The starting design was an antibody Fv that sat on a mostly helical face of RelE from the Terrabacteria group. Nothing was measured at the bench: the structures were predicted, and each outcome was computed from them.

RelE sequence: MSQYKIEFLKTAEKEFYQLPKEIQKRIANKLESLTINPYPSDVKALKNGEGRLRVRVGDYRMIYRVENDRLVILIIKVGHRKNIYRD

Starting design: VH: QVQLQQSGPRLVRPSQTLSLTCAISGDSITNSSARWSWIRQSPSRGLEWLGRTVFLQQWANKYAVSVESRITVNPDTSRNQFTLQLNSVTPEDTALYYCARVLNDEDEWRVADYWGQGTLVTVSS VL: QSALTQPASVSGSPGQSITISCTGTSSGKLLINLVHWYQQHPDKAPKVLLYEVDKRISGVSSRFSGSKSGNTASLTISGLQAEDQADYHCQSVEGINILVFGGGTKLTVL

This is the structural model for those sequences.
């Protein structure tokens, strides 16, 4: 029985499927572990991010929010570290 | 060498629960690199993944949307086996049912590398 | 409707090469670079041949090869032999953890 469900914002879903296949596999594995524990030791809360959390997968970053009332992990953004920090 | 041995009844009446068991030898049901899965096959739908259980610090289940309201996959660590329960069956659930190990390895990602022998389950009055 | 489309049947003569296609839908929810191929002889469970498009499982003949172009993965069998007569299934992953199979292709060796 999974505790949390994964949902993607539409834009984050597109970002995920455009990633290199090896990164997609690593992110998918990371997402599976988040459904058990959404607060891994490498998580970082974003300043003024309104509950947004960030984890690393190699040179890539994933930004998400935990919606405990629905037991959902909402994936907001996925991308290379150089691209994820935009104006 | 991993072997998956299936057991369970081959005839189930409509509205009843289909129950099958898959016994594992050569691997542990708590192997975190394995997703212990049920897959069925019918002429009209081909191979259809139904769901799986996996041990990731605790048991985690995932089911296909088409059956998620009716399916349960239960591990049994003491017997090193897992079961399929599919509730409220109809004749459309008639199929050849397989258990399978779906590997989560760095090289063989989400590959079903070992399969049970298959159980043809008929749902009819 | 299956998210992976295969032809229902393909045929060839001994010694020929044949190709079986596996095409993802336009939804973009499938990992086409992670397509796996299974062979299934009558009355037997499927057996994996290739994983991740073009990687052969140990012991699988080099007559079996895989490729992809765009949203289509392909299994090619060269030097077709009678024992290659079987059903062939492609499989990928939807989202992060849902397995999806193609409808299957019956290969007949004439």
């Amino acid at each position: 029985m999974s505790q949390y469900k994964i949902e993607f914002l539409k834009t984050a879903e597109k970002e995920f499927y455009q990633l290199p296949k090896e990164i997609q596999k690593r992110i998918a594995n990371k997402l599976e572990s988040l459904t058990i524990n959404p607060y891994p030791s490498d998580v970082k809360a974003l300043k003024n991010g309104e509950g947004r959390l960030r984890v690393r997968v190699g040179d890539y970053r994933m930004i998400y929010r935990v919606e405990n009332d629905r037991l959902v992990i909402l994936i907001i953004k996925v991308g290379h570290r150089k691209n994820i920090y935009r104006d | 060498q991993v072997q998956l041995q299936q057991s369970g009844p081959r005839l189930v009446r409509p509205s009843q629960t289909l129950s099958l068991t898959c016994a594992i030898s050569g691997d542990s049901i708590t192997n975190s690199s394995a997703r212990w899965s049920w897959i069925r096959q019918s002429p009209s739908r081909g191979l259809e993944w139904l769901g799986r259980t996996v041990f990731l610090q605790q048991w985690a289940n995932k089911y296909a949307v088409s059956v998620e309201s009716r399916i349960t996959v239960n591990p049994d660590t003491s017997r090193n086996q897992f079961t399929l329960q599919l509730n409220s069956v109809t004749p459309e659930d008639t199929a050849l049912y397989y258990c399978a190990r779906v590997l989560n390895d760095e090289d063989e990602w989400r590959v079903a590398d070992y399969w049970g022998q298959g159980t043809l389950v008929t749902v009819s009055s | 409707q299956s998210a992976l489309t295969q032809p229902a049947s393909v045929s060839g003569s001994p010694g020929q090469s044949i190709t079986i296609s596996c095409t993802g839908t336009s939804s973009g929810k499938l990992l086409i670079n992670l397509v796996h191929w299974y062979q299934q002889h009558p009355d037997k469970a499927p057996k994996v041949l290739l994983y991740e498009v073009d990687k052969r499982i140990s012991g699988v003949s080099s007559r079996f090869s895989g490729s992809k172009s765009g949203n289509t993965a392909s299994l090619t069998i060269s030097g077709l032999q009678a024992e290659d007569q079987a059903d062939y299934h492609c499989q990928s992953v939807e989202g992060i953890n849902i397995l999806v199979f193609g409808g299957g292709t019956k290969l007949t060796v004439l």

Binder residues are labelled HC (heavy chain) or LC (light chain) and numbered sequentially along each chain, not by an antibody scheme. HC Arg35, Arg52 and Arg110 formed salt bridges with RelE Glu32. HC Trp109 lay against RelE Lys25 and Ala28 and hydrogen-bonded to Asn29, while HC Gln58 and Ala60 covered RelE Ile36. LC Lys29 and Leu31 met RelE Tyr17, LC Asn33, Leu34 and Glu52 gathered around RelE Lys21 and Lys25, and LC Ile96 rested on RelE Ala28, Leu31 and Glu32.

Mutant 1, LC Leu30Glu/Ile96Thr, scored below the starting design. In CDR-L3, threonine kept the isoleucine's contact with RelE Ala28 and reached Phe16, but let go of Leu31 and Glu32. LC Glu30 leaned on RelE Tyr17, which the leucine had only grazed. Elsewhere, HC Trp109 lost its hydrogen bond to RelE Asn29, and LC Glu52 its salt bridge to RelE Lys21. A small polar side chain may suit the largely nonpolar patch under LC 96 poorly, though either substitution could have been responsible. Neither was kept.

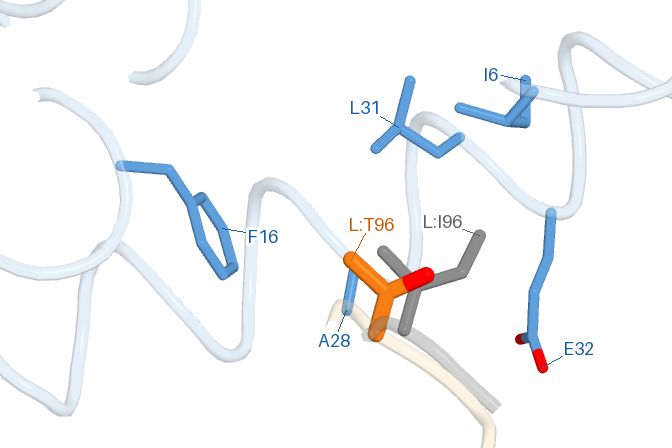
LC Ile96Thr, with the old side chain in gray, the new one in orange, and RelE residues including Phe16, Ala28, Leu31 and Glu32 in blue. These views use one predicted model apiece and draw its polar contacts as dashes; only those that persist from model to model count as bonds in the text.

Mutant 2 combined HC Leu56Ile/Trp109Val with LC Leu30Arg and was predicted to bind far more weakly than the start, so it was dropped. It could not be placed reliably on RelE, leaving its contacts unknown. Both leucines had been marginal to the interface, whereas the CDR-H3 tryptophan had spanned RelE Lys25, Ala28 and Asn29. Valine has neither the broad ring nor its hydrogen-bond donor, which made that substitution the likeliest cause.

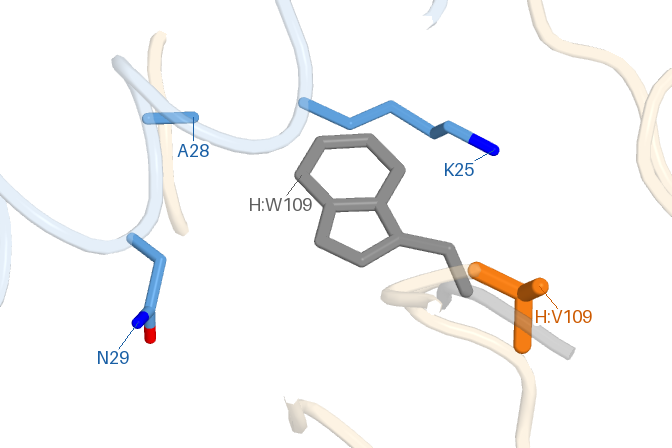
HC Trp109Val beside RelE Lys25, Ala28 and Asn29.

Mutant 3, LC Gly28Pro/Leu34Gln/Glu52Trp, scored below the start, which remained the best design so far. LC Trp52 lay against RelE Lys21 and Lys25 but could not replace the glutamate's salt bridges to them. LC Gln34 gave up the leucine's packing on RelE Lys25, and LC Pro28 lost a faint contact with RelE Tyr17. Removing the glutamate also ended a close approach to the like-charged RelE Glu22, but apparently this did not offset the losses.

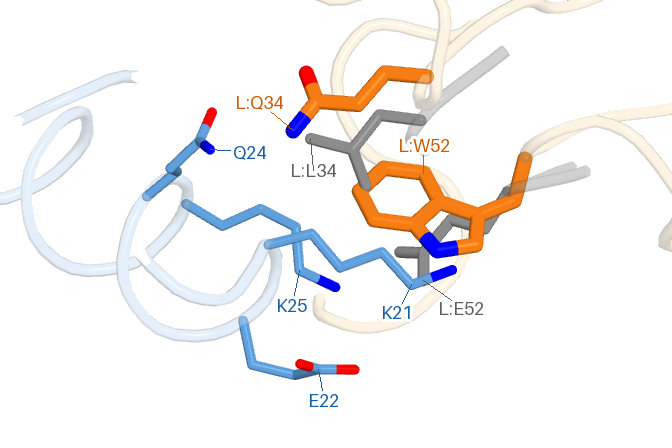
LC Leu34Gln/Glu52Trp with RelE Lys21, Glu22, Gln24 and Lys25.

Mutant 4, LC Leu31Asn/Asn97Ser, was predicted to bind far more tightly than the start. In CDR-L1, the leucine had rested on RelE Tyr17. The asparagine instead hydrogen-bonded to the backbone of RelE Leu19 and to Gln24, against which it also packed, and LC Leu34 gained contact with RelE Lys21 and Gln24. LC Ser97 had no lasting contact in this model, where the asparagine had brushed RelE Glu32. A short amide able to donate and accept hydrogen bonds plausibly anchored the loop at LC 31, although the substitutions were not separated here. Both were carried forward.

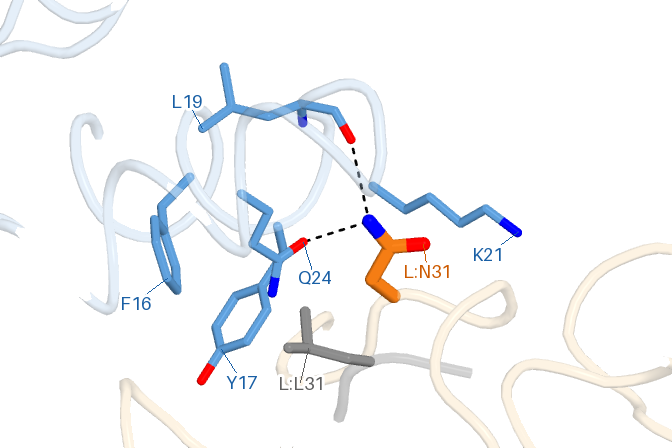
LC Leu31Asn among RelE Tyr17, Leu19, Lys21 and Gln24.

With HC Gln58Phe and LC Gly95Val, mutant 5 scored far below mutant 4 and was set aside. HC Phe58 held on to RelE Ile36 but lost the glutamine's contact with Met1. The backbone of LC Gly95 had hydrogen-bonded to RelE Tyr17, and valine exchanged that bond for packing against Phe8, Phe16 and Tyr17. LC Asn31 also lost its bond to RelE Leu19. The added bulk may have displaced the light-chain loops, at a cost greater than the new hydrophobic contact repaid.

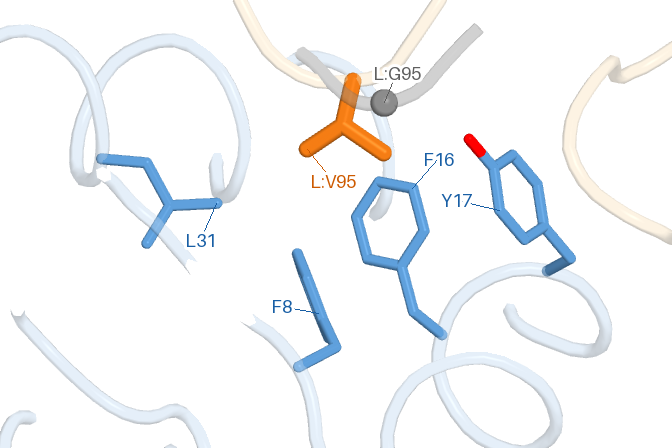
LC Gly95Val next to RelE Phe8, Phe16, Tyr17 and Leu31.

Mutant 6, LC Lys29Gly/Ile57Pro, was predicted to bind much more weakly than mutant 4. LC Lys29 had lain along RelE Glu13 and Tyr17, whereas glycine offered only a backbone hydrogen bond to Tyr17. LC Asn31 shifted onto that tyrosine and lost its bond to RelE Leu19. A more flexible CDR-L1 could explain this. LC 57 had no steady contact before or after, but proline there might have acted through the fold. Both substitutions were discarded.

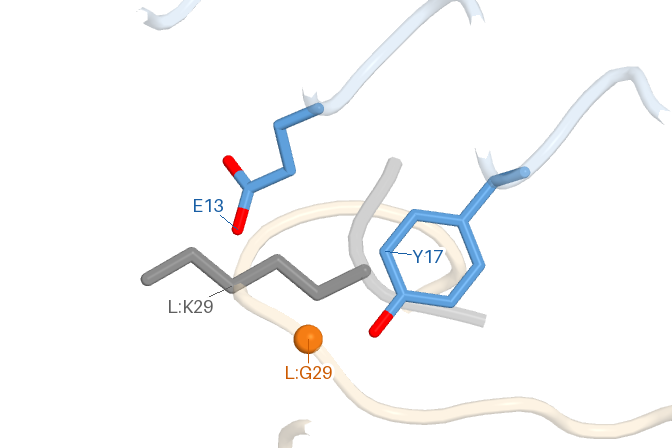
LC Lys29Gly with RelE Glu13 and Tyr17.

HC Arg52Leu/Leu56His, mutant 7, scored far below the best design so far and was not retained. Both CDR-H2 positions left RelE Glu32: leucine could not form the arginine's salt bridge, and HC His56 settled on RelE Ile36 instead. Across the interface, LC Asn31 lost its bond to RelE Leu19. New hydrogen bonds from HC Gln58 and Arg110 did not compensate, suggesting that positive charge beside RelE Glu32 mattered.

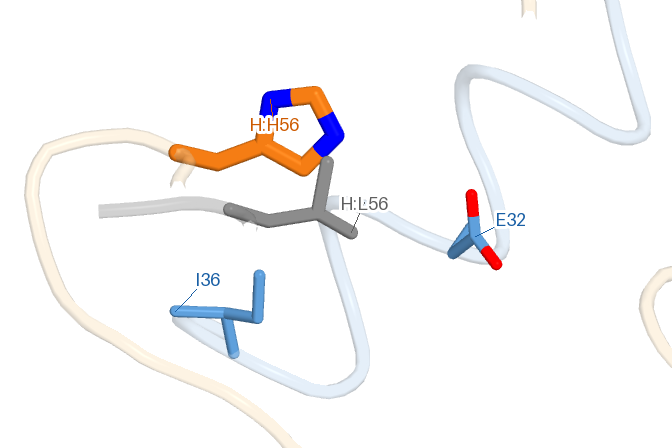
HC Leu56His near RelE Glu32 and Ile36.

Mutant 8 carried HC Leu56Gln/Trp109Leu/Arg110Lys and scored far below mutant 4, which stayed in place. The prediction gave no dependable binding arrangement. Previously, HC Leu56 and Arg110 had engaged RelE Glu32, and HC Trp109 had covered the adjoining stretch of helix. Lysine preserves the arginine's charge, but leucine cannot reproduce the indole's flat surface or hydrogen bond. Together with mutant 2, this pointed to the tryptophan without isolating it.

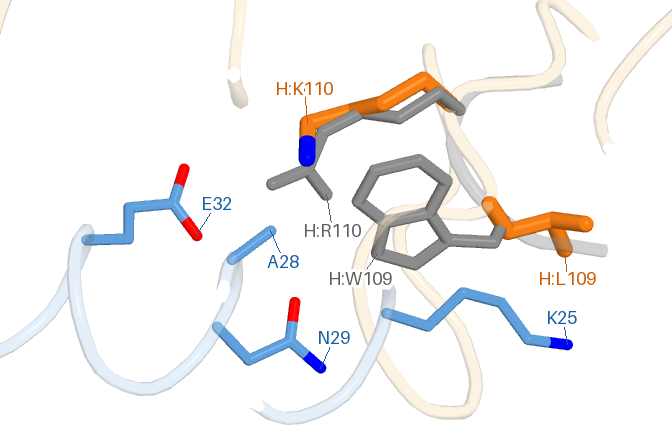
HC Trp109Leu/Arg110Lys, overlaid on the earlier design's pose, with RelE Lys25, Ala28, Asn29 and Glu32.

Mutant 9, HC Asn61Arg with LC Lys29Gln/Leu34Ile, was predicted to bind more weakly than mutant 4 and went no further. HC Arg61 lost the hydrogen bond that the asparagine's backbone had made to RelE Gln3. LC Gln29 gained hydrogen bonds to RelE Glu13 and Tyr17, but LC Ile34 reached only RelE Lys21, where leucine had also covered Gln24 and Lys25. The bond from LC Asn31 to RelE Leu19 disappeared too. Isoleucine branches closer to the backbone and may have fitted this helix surface less well.

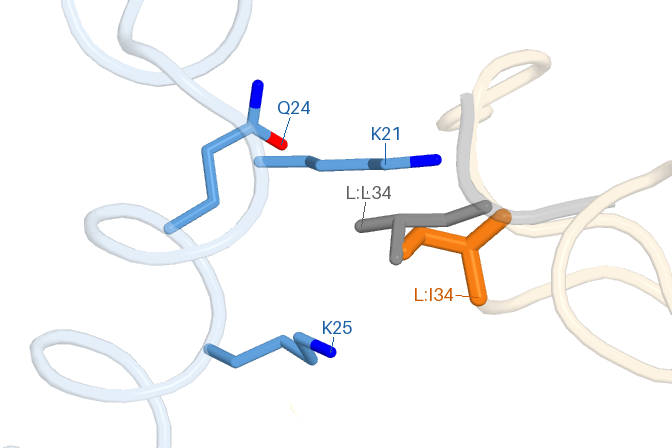
LC Leu34Ile facing RelE Lys21, Gln24 and Lys25.

LC Lys29Glu/Asn31Ser gave mutant 10, which scored far below mutant 4. Serine still hydrogen-bonded to RelE Gln24, but no longer packed against it or bonded to the Leu19 backbone, perhaps because it was too short. LC Glu29 stayed on RelE Tyr17 and left Glu13, as might be expected of like charges. LC Leu34 also withdrew from RelE Lys21 and Gln24. Neither substitution was kept.

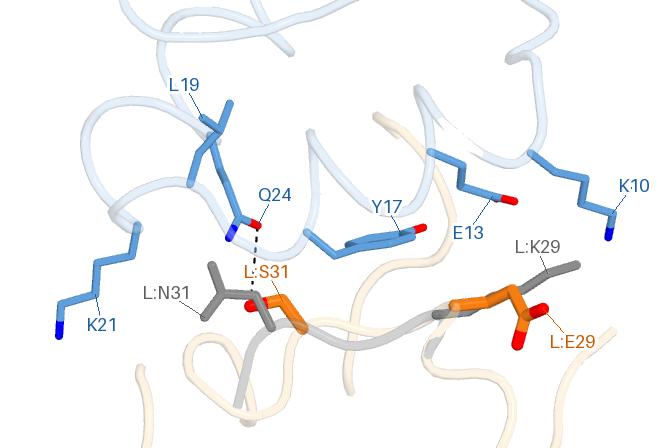
LC Lys29Glu/Asn31Ser with RelE Glu13, Tyr17, Leu19 and Gln24.

Mutant 11 paired HC Ala60Leu with LC Asn31Leu and was predicted to bind far more weakly than mutant 4, so it was dropped. HC Leu60 kept the alanine's contact with RelE Ile36 and added Gln3. LC Leu31 returned to RelE Tyr17, without the hydrogen bonds to Leu19 and Gln24. This mirrored mutant 4 and strengthened the inference that polar bonding served this position better than hydrophobic contact.

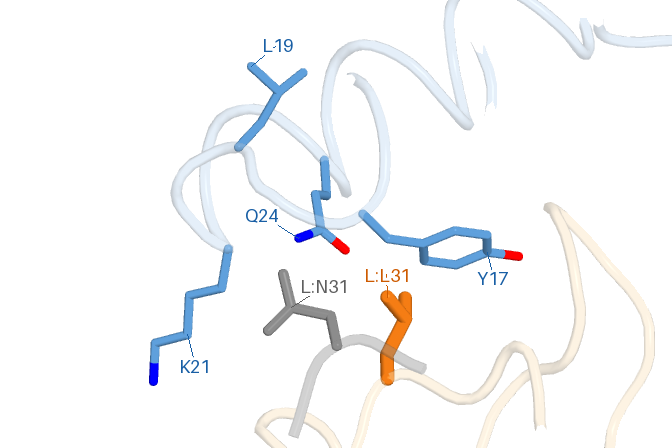
LC Asn31Leu among RelE Tyr17, Leu19, Lys21 and Gln24.

Mutant 12, HC Arg52Lys/Gln58Arg, scored above mutant 4 and became the best design so far. Unlike the leucine tried earlier, HC Lys52 preserved the salt bridge to RelE Glu32. HC Arg58 retained the glutamine's packing against RelE Met1 and Ile36 and added hydrogen bonds to the backbone of Met1, Ser2 and Ile36. Arginine's long reach and donor-rich tip suit exposed backbone carbonyls, which probably helped, though the lysine may also have contributed.

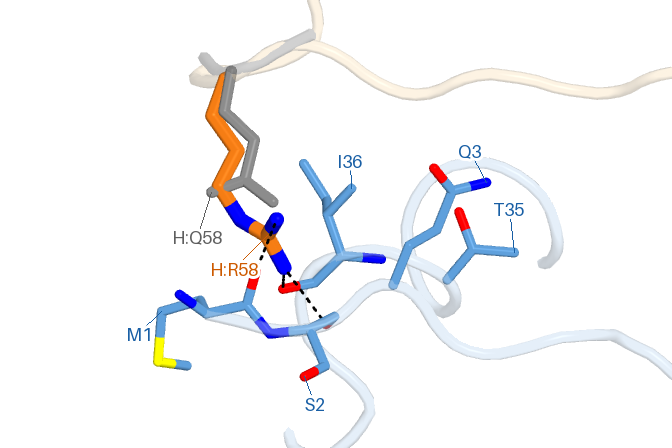
HC Gln58Arg beside RelE Met1, Ser2, Gln3, Thr35 and Ile36.

Mutant 13 added HC Leu103Ala and LC Asn33Asp/Ile96Pro and was predicted to bind more tightly than mutant 12. LC Pro96 stayed on the nonpolar RelE Ala28 and Leu31 while dropping the isoleucine's contact with Glu32. LC Asp33 lay against RelE Lys21 as the asparagine had, and HC 103 made no stable contact in either form. The contacts alone did not explain the gain. Proline may have stiffened CDR-L3, or aspartate may have complemented the lysine's charge. All three substitutions were carried forward.

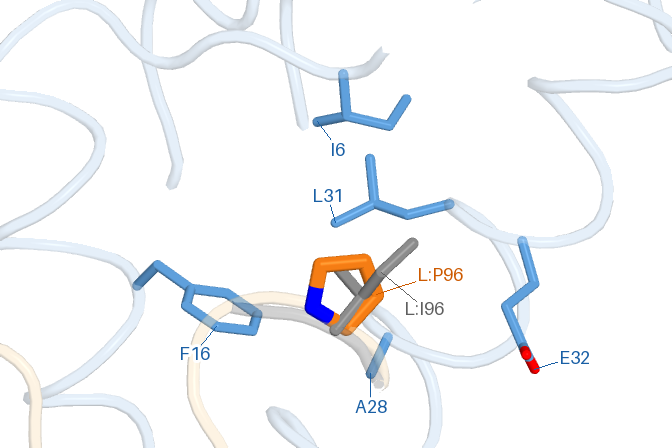
LC Ile96Pro with RelE Phe16, Ala28, Leu31 and Glu32.

Mutant 14, LC Lys55Glu/Gly95Gln, scored far below mutant 13 and was discarded. LC Glu55 removed a positive charge from beside RelE Lys21 but found no steady partner. LC Gln95 packed against RelE Phe16 and Tyr17 in place of the glycine's backbone hydrogen bond, and LC Asn31 lost its bond to RelE Leu19. Valine had behaved similarly, suggesting little room at LC 95 for either a polar or a nonpolar side chain.

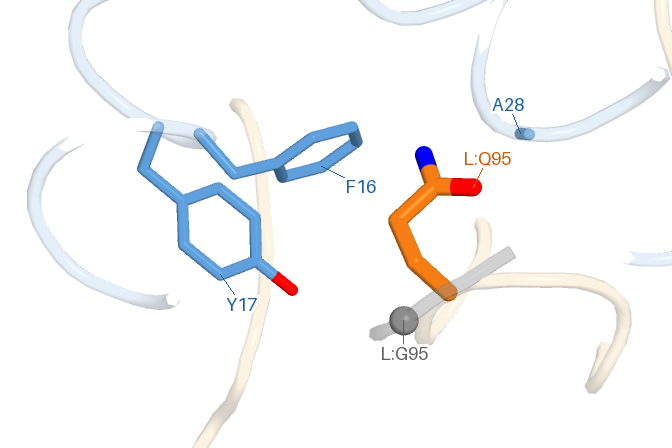
LC Gly95Gln next to RelE Phe16, Tyr17 and Ala28.

With LC Leu30Arg/Pro96Ile, mutant 15 was predicted to bind more weakly than mutant 13, which was retained. LC Arg30 only skimmed RelE Tyr17, like the leucine before it. LC Ile96 regained contact with RelE Glu32, but LC Asn31 lost its bond to RelE Leu19, and LC Leu34 its contact with RelE Gln24. This fitted a preference for proline at LC 96, although the arginine could equally have disturbed CDR-L1.

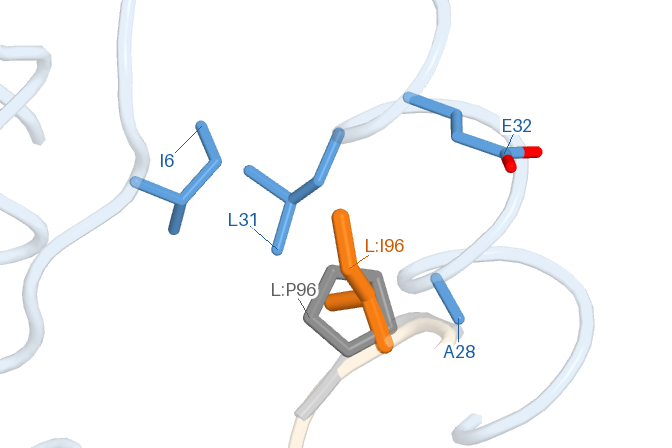
LC Pro96Ile with RelE Ile6, Ala28, Leu31 and Glu32.

Mutant 16, HC Gln57Arg with LC Leu34Phe, scored below mutant 13 and was not kept. HC 57 remained peripheral, brushing RelE Asn37 instead of Ile36. LC Phe34 covered RelE Lys21, Gln24 and Lys25 just as leucine had, yet the hydrogen bonds from HC Trp109 to RelE Asn29 and from LC Asn31 to RelE Leu19 were lost. The larger ring may have held the neighbouring loops away from the target.

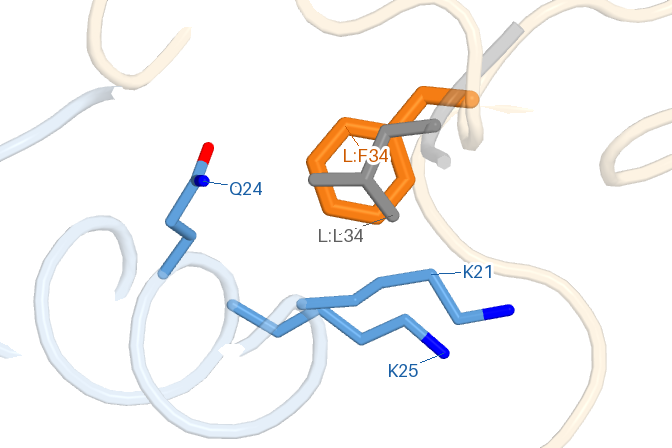
LC Leu34Phe facing RelE Lys21, Gln24 and Lys25.

Mutant 13 was the best design overall and was predicted to bind far more tightly than the start, with a confidently modelled interface. It carried HC Arg52Lys/Gln58Arg/Leu103Ala and LC Leu31Asn/Asn33Asp/Ile96Pro/Asn97Ser.

Final design: VH: QVQLQQSGPRLVRPSQTLSLTCAISGDSITNSSARWSWIRQSPSRGLEWLGKTVFLQRWANKYAVSVESRITVNPDTSRNQFTLQLNSVTPEDTALYYCARVANDEDEWRVADYWGQGTLVTVSS VL: QSALTQPASVSGSPGQSITISCTGTSSGKLNIDLVHWYQQHPDKAPKVLLYEVDKRISGVSSRFSGSKSGNTASLTISGLQAEDQADYHCQSVEGPSILVFGGGTKLTVL

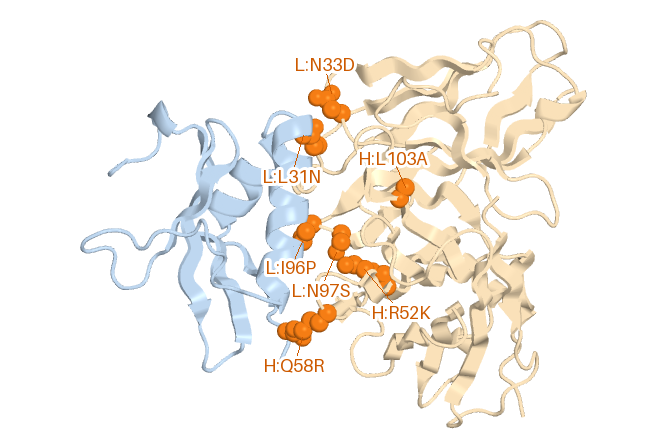
The whole final complex, with RelE in pale blue, the binder in pale orange and the side chains that differ from the start as orange spheres.

Because substitutions always came in groups, preferences at single positions remained inferences. On the heavy chain, the predictions favored positive side chains at HC 35, 52 and 110 around RelE Glu32, with either lysine or arginine serving at HC 52. They also favored tryptophan at HC 109 across RelE Lys25, Ala28 and Asn29, and arginine at HC 58 to reach the backbone of RelE's N-terminus and Ile36.

On the light chain, they favored asparagine at LC 31, bridging RelE Gln24 and the Leu19 backbone. Once that backbone bond was present, every lower-scoring mutant that could be placed on RelE had lost it. Around it, the preferred set was lysine at LC 29, leucine at LC 34, acidic residues at LC 33 and 52 facing RelE's lysines, glycine at LC 95, and proline at LC 96 over RelE Ala28 and Leu31. The predictions disfavored designs that shrank the tryptophan, removed the charge at HC 52 or LC 52, or added bulk at LC 34 or 95. Extra packing generally did not pay when it came at the expense of a hydrogen bond or salt bridge.